A binder at this site has to cover exposed hydrophobic side chains on a set of β-strands while accommodating the charged ones around them. Valines and a leucine lie among arginines, a lysine and acidic residues, with a glycine-containing loop alongside. Burying the nonpolar surface can pay off, but stripping water from a charge without giving it a partner is costly.

The target is an archaeal PaaI family thioesterase: MDRDAILARMSDDAKPYIDAIVDMYEAPFARYIGIEIESLEKDRAVCSLELRPELMNSMGRGHGGAVYALIDHTFAIACNMSHPSTGQSNNVVFYRPASGKLTAVCVPINRSRSLEMYDVRVLNGEGKLVASSTCTAFVLRSE

The starting binder is a nanobody (VHH), numbered sequentially along its chain: EVQLVESGGGLVQAGGSLRLSCVASGITLDDFENAWYRQPPGNERDWVATIIYGTTVAADSVKGRFTVSRDNAKNTLYLQMNSLEPEDTATYYCWDYSNDIWGQGTLVTVSS

Backbone model:
Amino acid sequence: MDRDAILARMSDDAKPYIDAIVDMYEAPFARYIGIEIESLEKDRAVCSLELRPELMNSMGRGHGGAVYALIDHTFAIACNMSHPSTGQSNNVVFYRPASGKLTAVCVPINRSRSLEMYDVRVLNGEGKLVASSTCTAFVLRSE
Amino acid sequence: EVQLVESGGGLVQAGGSLRLSCVASGITLDDFENAWYRQPPGNERDWVATIIYGTTVAADSVKGRFTVSRDNAKNTLYLQMNSLEPEDTATYYCWDYSNDIWGQGTLVTVSS
Repeated sequence: MDRDAILARMSDDAKPYIDAIVDMYEAPFARYIGIEIESLEKDRAVCSLELRPELMNSMGRGHGGAVYALIDHTFAIACNMSHPSTGQSNNVVFYRPASGKLTAVCVPINRSRSLEMYDVRVLNGEGKLVASSTCTAFVLRSE
Repeated sequence: EVQLVESGGGLVQAGGSLRLSCVASGITLDDFENAWYRQPPGNERDWVATIIYGTTVAADSVKGRFTVSRDNAKNTLYLQMNSLEPEDTATYYCWDYSNDIWGQGTLVTVSS
């Protein structure tokens, strides 16, 4: 999607950060995997991934690595939207086989001076939980 | 008793609007995950929309027409349904992730 399409998915409080969002959206790996933006609010992201045959595991189900990529990219958008951060940890739990369109919802759940924690939930097209993650970002400060 | 009770269903003309309510008792709805599902006559239960910490997602079939919301002060989950179509005819259920409980359902019939 282009810049205008991304803007159309952003709430007003997120729009000041459009340049950072476009940079992250255009990351070569995200484009290769096929992660799309569904909606953005300040420090919150909803992304999706249509699973295609190249993203399947040997059992014909969505590869855990593809689900992880969706989680990590959605988290990166949220935690780097209004200030630079580096991902410190992602603790991912898988509940169901992944298939079809996956939707990841990333929201902040705790903030301290140097650490921010985010909750990521991945739903399938039936609204069922495929995976969850607690993600920790280390806030990068300029001196 | 812990329960979820849906209301606001009924008969509505195509193009019309309805607002469903789901009141929780015996538990407190928090900022965590709540959802609406629907079961069309003779069909499987379909996902409609989910709210997680105030962020919402909707199934593609209702995106732009239906909006889920939650009022924690009233312990109530809502579904605003606009631009209703006959295909939206179903029994609508609310669901609470934290306690894994369902409401009894409220019937919505959309006539042409």

All structures and binding effects described here are inferred by computation, and none has been observed experimentally.

In the starting model, the binder's CDR2 lies across the strands, with Thr50, Ile52, Tyr53, Thr55 and Val57 covering a stretch that includes the target's Val105, Val107 and Leu123. Phe32 of CDR1 rests against target Arg121, and Tyr97 of CDR3 against target Leu129. From the framework, Tyr37 and Trp47 meet the target loop around Gly127, while Asp60 and Lys63 form salt bridges with target Lys101 and Glu38, respectively. Each mutant is built on and compared with the best design so far, called the reference. Substitutions are always in the binder.

The first mutant changes Ile52 to Asp in CDR2, and is predicted to be strongly deleterious. Ile52 packs against the target's Val105 and Arg121, whereas the mutant cannot be placed on the target with confidence. An acid near an arginine may look attractive, but this position probably needs nonpolar surface, and a carboxylate would be costly to bury beside a valine.

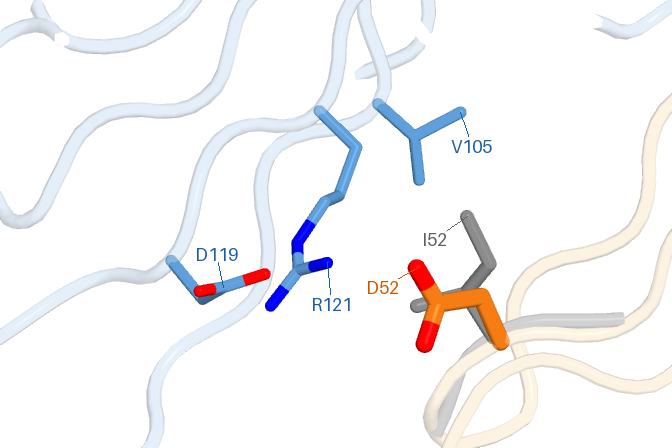
Ile52 to Asp, laid onto the starting pose near target Val105, Asp119 and Arg121, with the old side chain in gray, the new one in orange and target residues in blue. Only one of the repeated predictions is pictured each time, with dashes for its possible hydrogen bonds; the text goes by what most predictions agree on, which may be fewer bonds.

Thr55 to Tyr, also in CDR2, is expected to hurt badly. The threonine hydrogen-bonds to target Arg44 and leans on Val105. With tyrosine there is no reliable pose from which to read new contacts, so it is only a guess that the ring is too bulky for this spot.

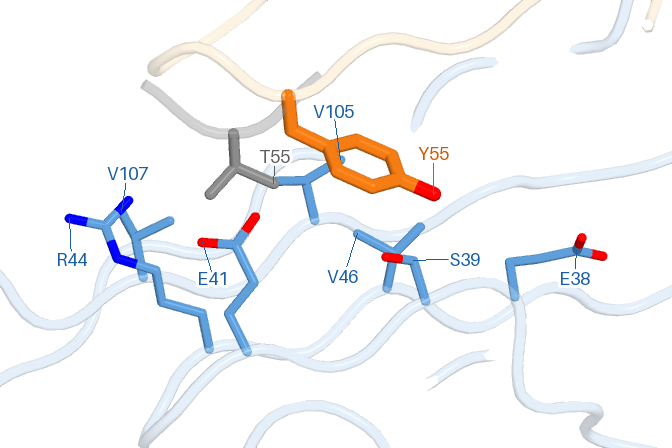
Thr55 to Tyr, with target residues including Arg44, Val46, Val105 and Val107.

Changing Glu33 to Gln in CDR1 is expected to help, and this mutant becomes the reference. Both side chains only graze the target's Arg121 and Leu123, so the contacts do not explain the gain. Possibly a neutral amide is easier to shelter at the interface than a carboxylate that has no salt bridge.

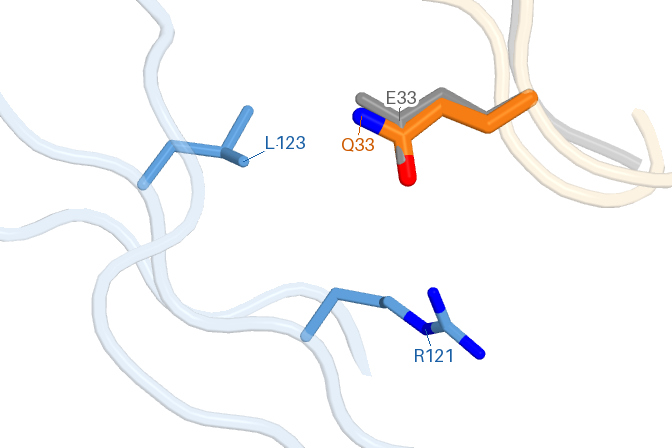
Glu33 to Gln, beside target Arg121 and Leu123.

The next mutant combines Phe32 to Pro, Asn34 to Leu, Tyr53 to Ile and Ser98 to Asp. Together they are predicted to be neutral, so the reference stays. Pro32 gives up the packing on target Arg121, and positions 34 and 98 make no lasting contact before or after. Ile53 packs on the target's Val105, Val107, Asp119 and Arg121, without the tyrosine's contacts to Arg44 and Ile109.

Elsewhere, binder Ile52 and Val57 reach target Leu123 and Tyr97 gains a hydrogen bond to Arg96, while the bonds from Tyr37 to Gly127 and from Thr55 to Arg44 disappear. Gains and losses may simply cancel.

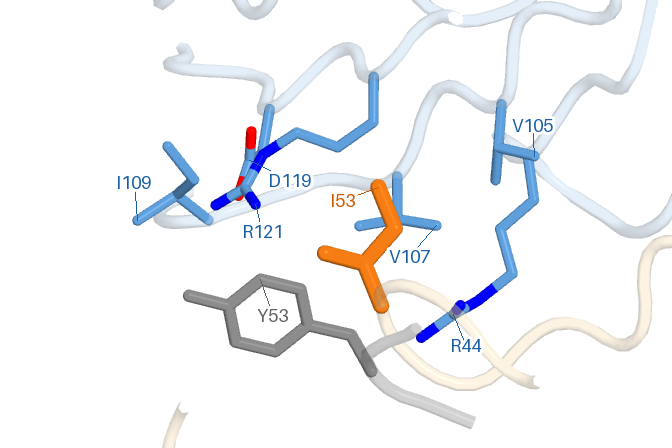
Tyr53 to Ile, with target Arg44, Val105, Val107, Ile109, Asp119 and Arg121.

Thr55 to Tyr, now on the Gln33 background, is predicted to be deleterious. This time there is a pose to inspect. The ring packs on the target's Ser39, Val46 and Val105, but the hydrogen bond to Arg44 is gone. Binder Tyr53 gains a hydrogen bond to Asp119 and loses Ile109, Tyr37 loses its bond to Gly127, and Asp60 parts from Lys101. These scattered losses suggest that making room for the ring shifts the whole binder.

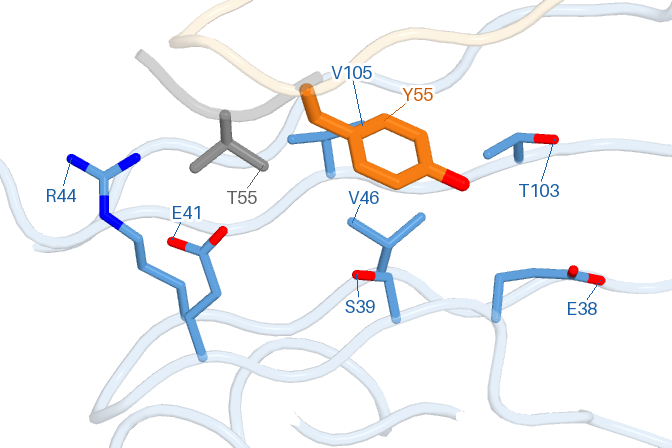
Thr55 to Tyr, with target residues including Ser39, Arg44, Val46 and Val105.

Taken together, Gln33 to Val, Thr55 to Trp, Thr56 to Met and Tyr97 to Glu are expected to hurt. Trp55 spreads over target Ser39 to Glu41, Arg44, Val46 and Val105, without the threonine's hydrogen bond. Val33 and Met56 lose the light contacts of their predecessors, while Glu97 keeps Leu129 and forms a salt bridge with target Arg96.

Some new contacts appear elsewhere, but binder Phe32 leaves Arg121 and, as with Tyr55, the Tyr37 bond to Gly127 and the Tyr53 packing on Ile109 are lost. That resemblance makes the large ring a suspect, although blame cannot be assigned among simultaneous substitutions.

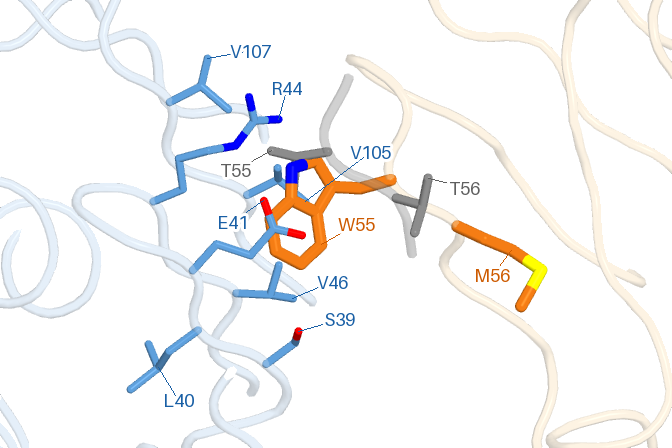
Thr55 to Trp and Thr56 to Met, with target residues including Ser39, Glu41, Arg44, Val46 and Val105.

On its own, Tyr53 to Ile is predicted to be neutral and is not kept. The backbone hydrogen bond to target Arg44 and the packing on Val107 survive, while contact with Ile109 and Asp119 goes. Binder Gln33 picks up a hydrogen bond to Arg121. The aromatic ring appears dispensable when a branched hydrophobic side chain still covers Val107.

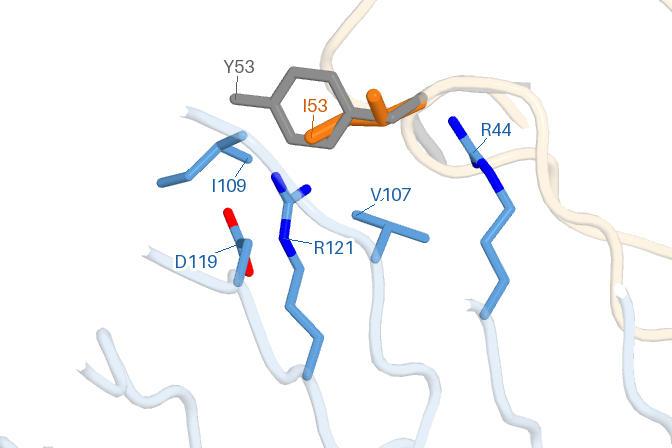
Tyr53 to Ile, with target Arg44, Val107, Ile109, Asp119 and Arg121.

Replacing Ile52 with Tyr is expected to hurt. The tyrosine hydrogen-bonds to the target's Asp119 and Arg121 and packs on Val107 and Arg121, but it leaves Val105, and neighboring Tyr53 loses its packing on Asp119. The new polar bonds apparently do not repay the loss of a compact aliphatic fit.

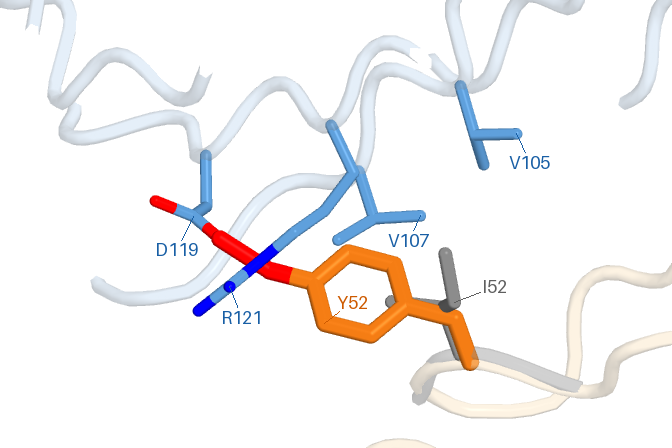
Ile52 to Tyr, with target Val105, Val107, Asp119 and Arg121.

For Thr50 to Met in CDR2, the predicted effect is strongly deleterious. Threonine sits against target Leu123, whereas methionine packs on Gly127 instead. Binder Trp47 gains a hydrogen bond to the Gly125 backbone, but Tyr37 loses its bond to Gly127 and Tyr97 comes off Leu129. The longer side chain probably disturbs the way the target's loop nests against the binder.

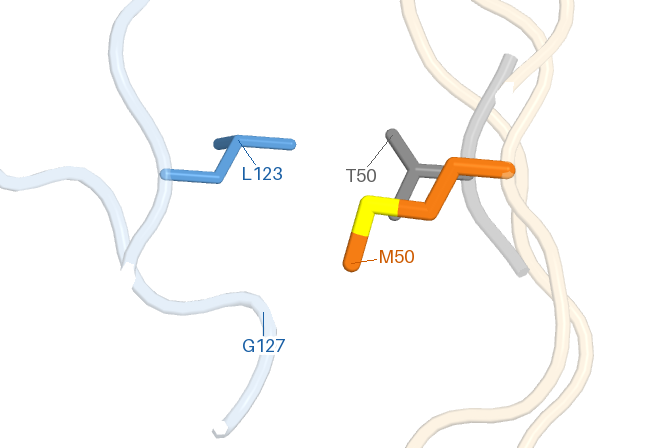
Thr50 to Met, beside target Leu123 and Gly127.

A mutant carrying Tyr53 to Ile, Gly54 to Pro, Val57 to Leu and Tyr97 to Ser is expected to hurt severely. No trustworthy pose emerges. In the reference, Gly54 brushes target Arg44, Val57 packs on Val46 and Thr103, and Tyr97 covers Leu129. Since Ile53 alone is tolerated, the trouble probably involves the other changes: proline could strain the CDR2 turn, leucine could crowd the strands, or serine could leave Leu129 uncovered.

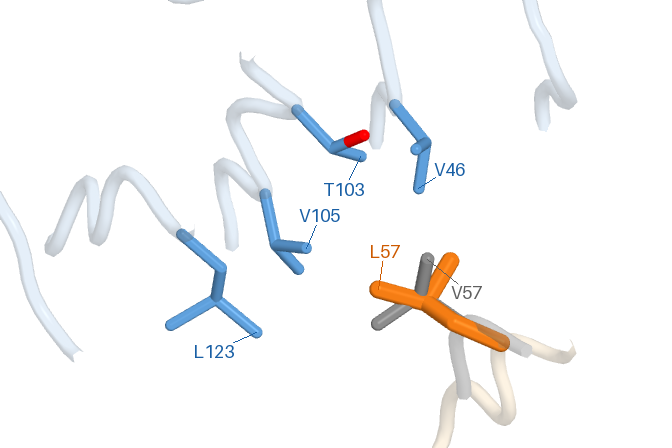
Val57 to Leu, with target Val46, Thr103, Val105 and Leu123.

Phe32 to Asp in CDR1 is predicted to be beneficial, and it carries forward into a new reference. Where phenylalanine merely packs on target Arg121, aspartate forms a salt bridge with it, and binder Gln33 gains a hydrogen bond to the same arginine. Position 32 presumably meets the charged tip of Arg121 in wetter surroundings than position 52 does, which would explain why the same acid fares so differently.

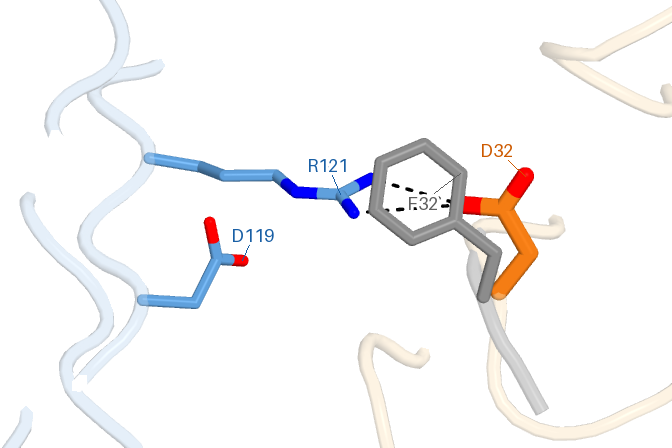
Phe32 to Asp, near target Asp119 and Arg121.

The combination of Asp31 to Ser, Asn34 to Leu, Tyr53 to Ile and Thr55 to Val is expected to help, and all four enter the reference. Positions 31 and 34 have no steady contact with the target in either form. Ile53 packs on the target's Val105, Val107, Asp119 and Arg121, and Val55 keeps Val105 while leaving Val107. Both positions lose their hydrogen bonds to Arg44, and binder Gln33 loses its bond to Arg121.

Valine is about the size of threonine, so one reading is that CDR2 offers a more nonpolar face without added bulk. No single substitution can take the credit, however, and Ile53 alone is neutral on the earlier background.

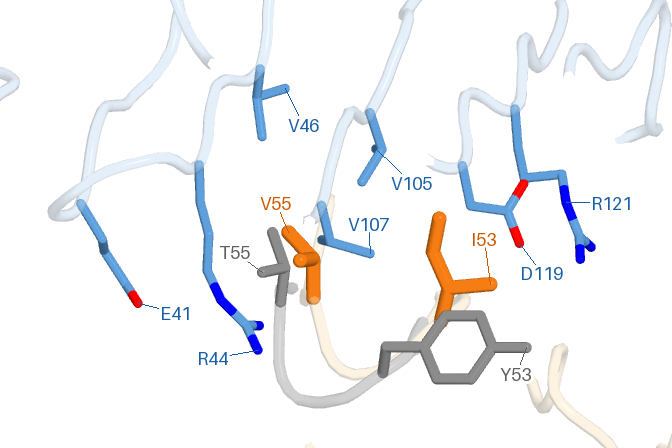
Tyr53 to Ile and Thr55 to Val, with target residues including Arg44, Val105, Val107, Asp119 and Arg121.

Ile52 to Leu is predicted to be neutral, leaving the reference unchanged. Leucine keeps the packing that isoleucine now makes on target Arg121 and Leu123, and adds Val105. Set beside aspartate and tyrosine, this suggests that aliphatic character and moderate size matter more here than the exact branching.

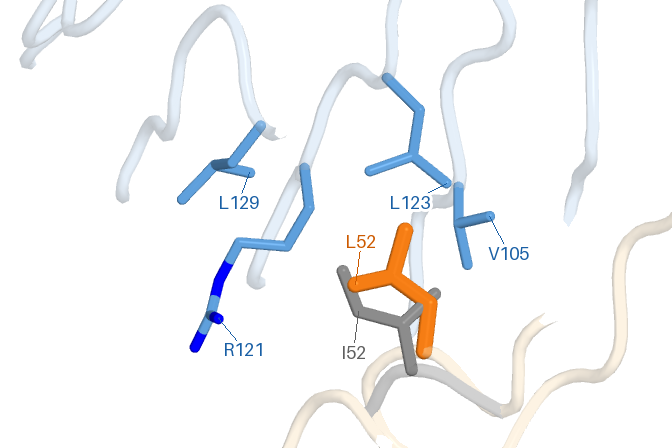
Ile52 to Leu, with target Val105, Arg121, Leu123 and Leu129.

With Thr56 to Pro in CDR2, the expected effect is negligible, and threonine stays. Neither residue makes a persistent contact with the target, and the backbone here seems able to accept proline's constraint.

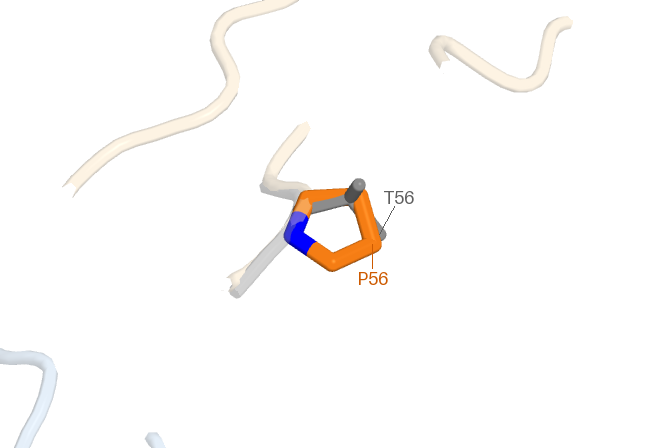
Thr56 to Pro, with no target residue close enough to be drawn.

Ile53 to Pro is predicted to be highly deleterious. Isoleucine's packing on the target's Val105, Val107, Asp119 and Arg121 shrinks to a glancing contact with Val107, and binder Tyr97 loses Leu129. Proline probably lacks the reach that both tyrosine and isoleucine provide, and it may also distort the loop.

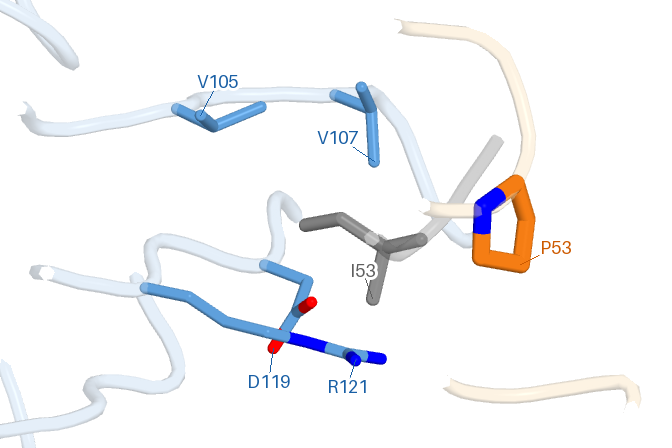
Ile53 to Pro, with target Val105, Val107, Asp119 and Arg121.

Tyr97 to Lys in CDR3 is expected to make little difference, and is not adopted. Lysine packs on target Leu129 as tyrosine does, plausibly because its methylene chain can stand in for the ring.

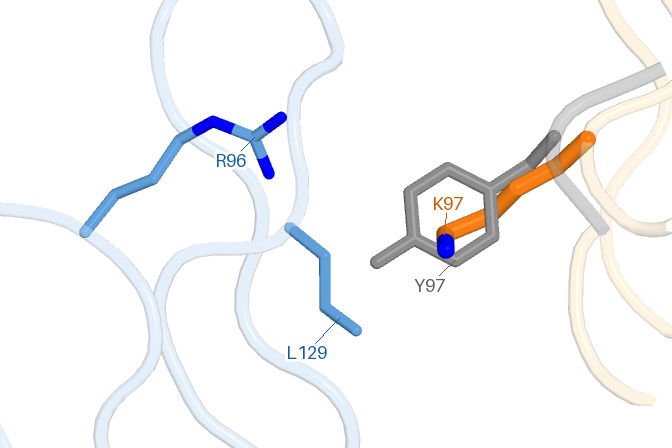
Tyr97 to Lys, near target Arg96 and Leu129.

The best design overall therefore carries Ser31, Asp32, Gln33, Leu34, Ile53 and Val55. It is predicted to bind far better than the start, and its interface is modelled with confidence.

Its sequence is: EVQLVESGGGLVQAGGSLRLSCVASGITLDSDQLAWYRQPPGNERDWVATIIIGVTVAADSVKGRFTVSRDNAKNTLYLQMNSLEPEDTATYYCWDYSNDIWGQGTLVTVSS

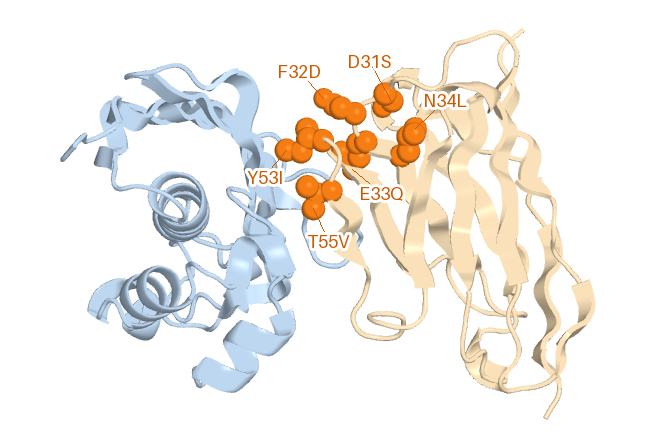
The final complex, with the target in pale blue, the binder in pale orange and side chains that differ from the start as orange spheres.

For this target, the predictions favor a compact, largely aliphatic CDR2 over the strands. Binder position 52 suits Ile or Leu against target Arg121 and Leu123, and position 53 needs enough hydrophobic reach to cover Val107, as Ile or Tyr has. Position 55 suits a small side chain such as Val or Thr over Val105. Thr50 on Leu123 and Val57 on Val46 and Thr103 complete the patch.

Around it, the models favor Asp32 paired with target Arg121, and neutral Gln over Glu at position 33. In the final model, Gln33 and Tyr37 hydrogen-bond to the target backbone at Gly127 and Glu126, respectively, and Trp47 packs on that loop. The framework salt bridges to Lys101 and Glu38 persist, though they are never tested directly. Either Tyr or Lys at position 97 can cover Leu129.

The substitutions to avoid are Asp or Tyr at 52, Met at 50, Pro at 53 and large aromatics at 55. Extra contacts are a poor guide here, since bulky residues that gain them tend to disturb the modelled fit elsewhere.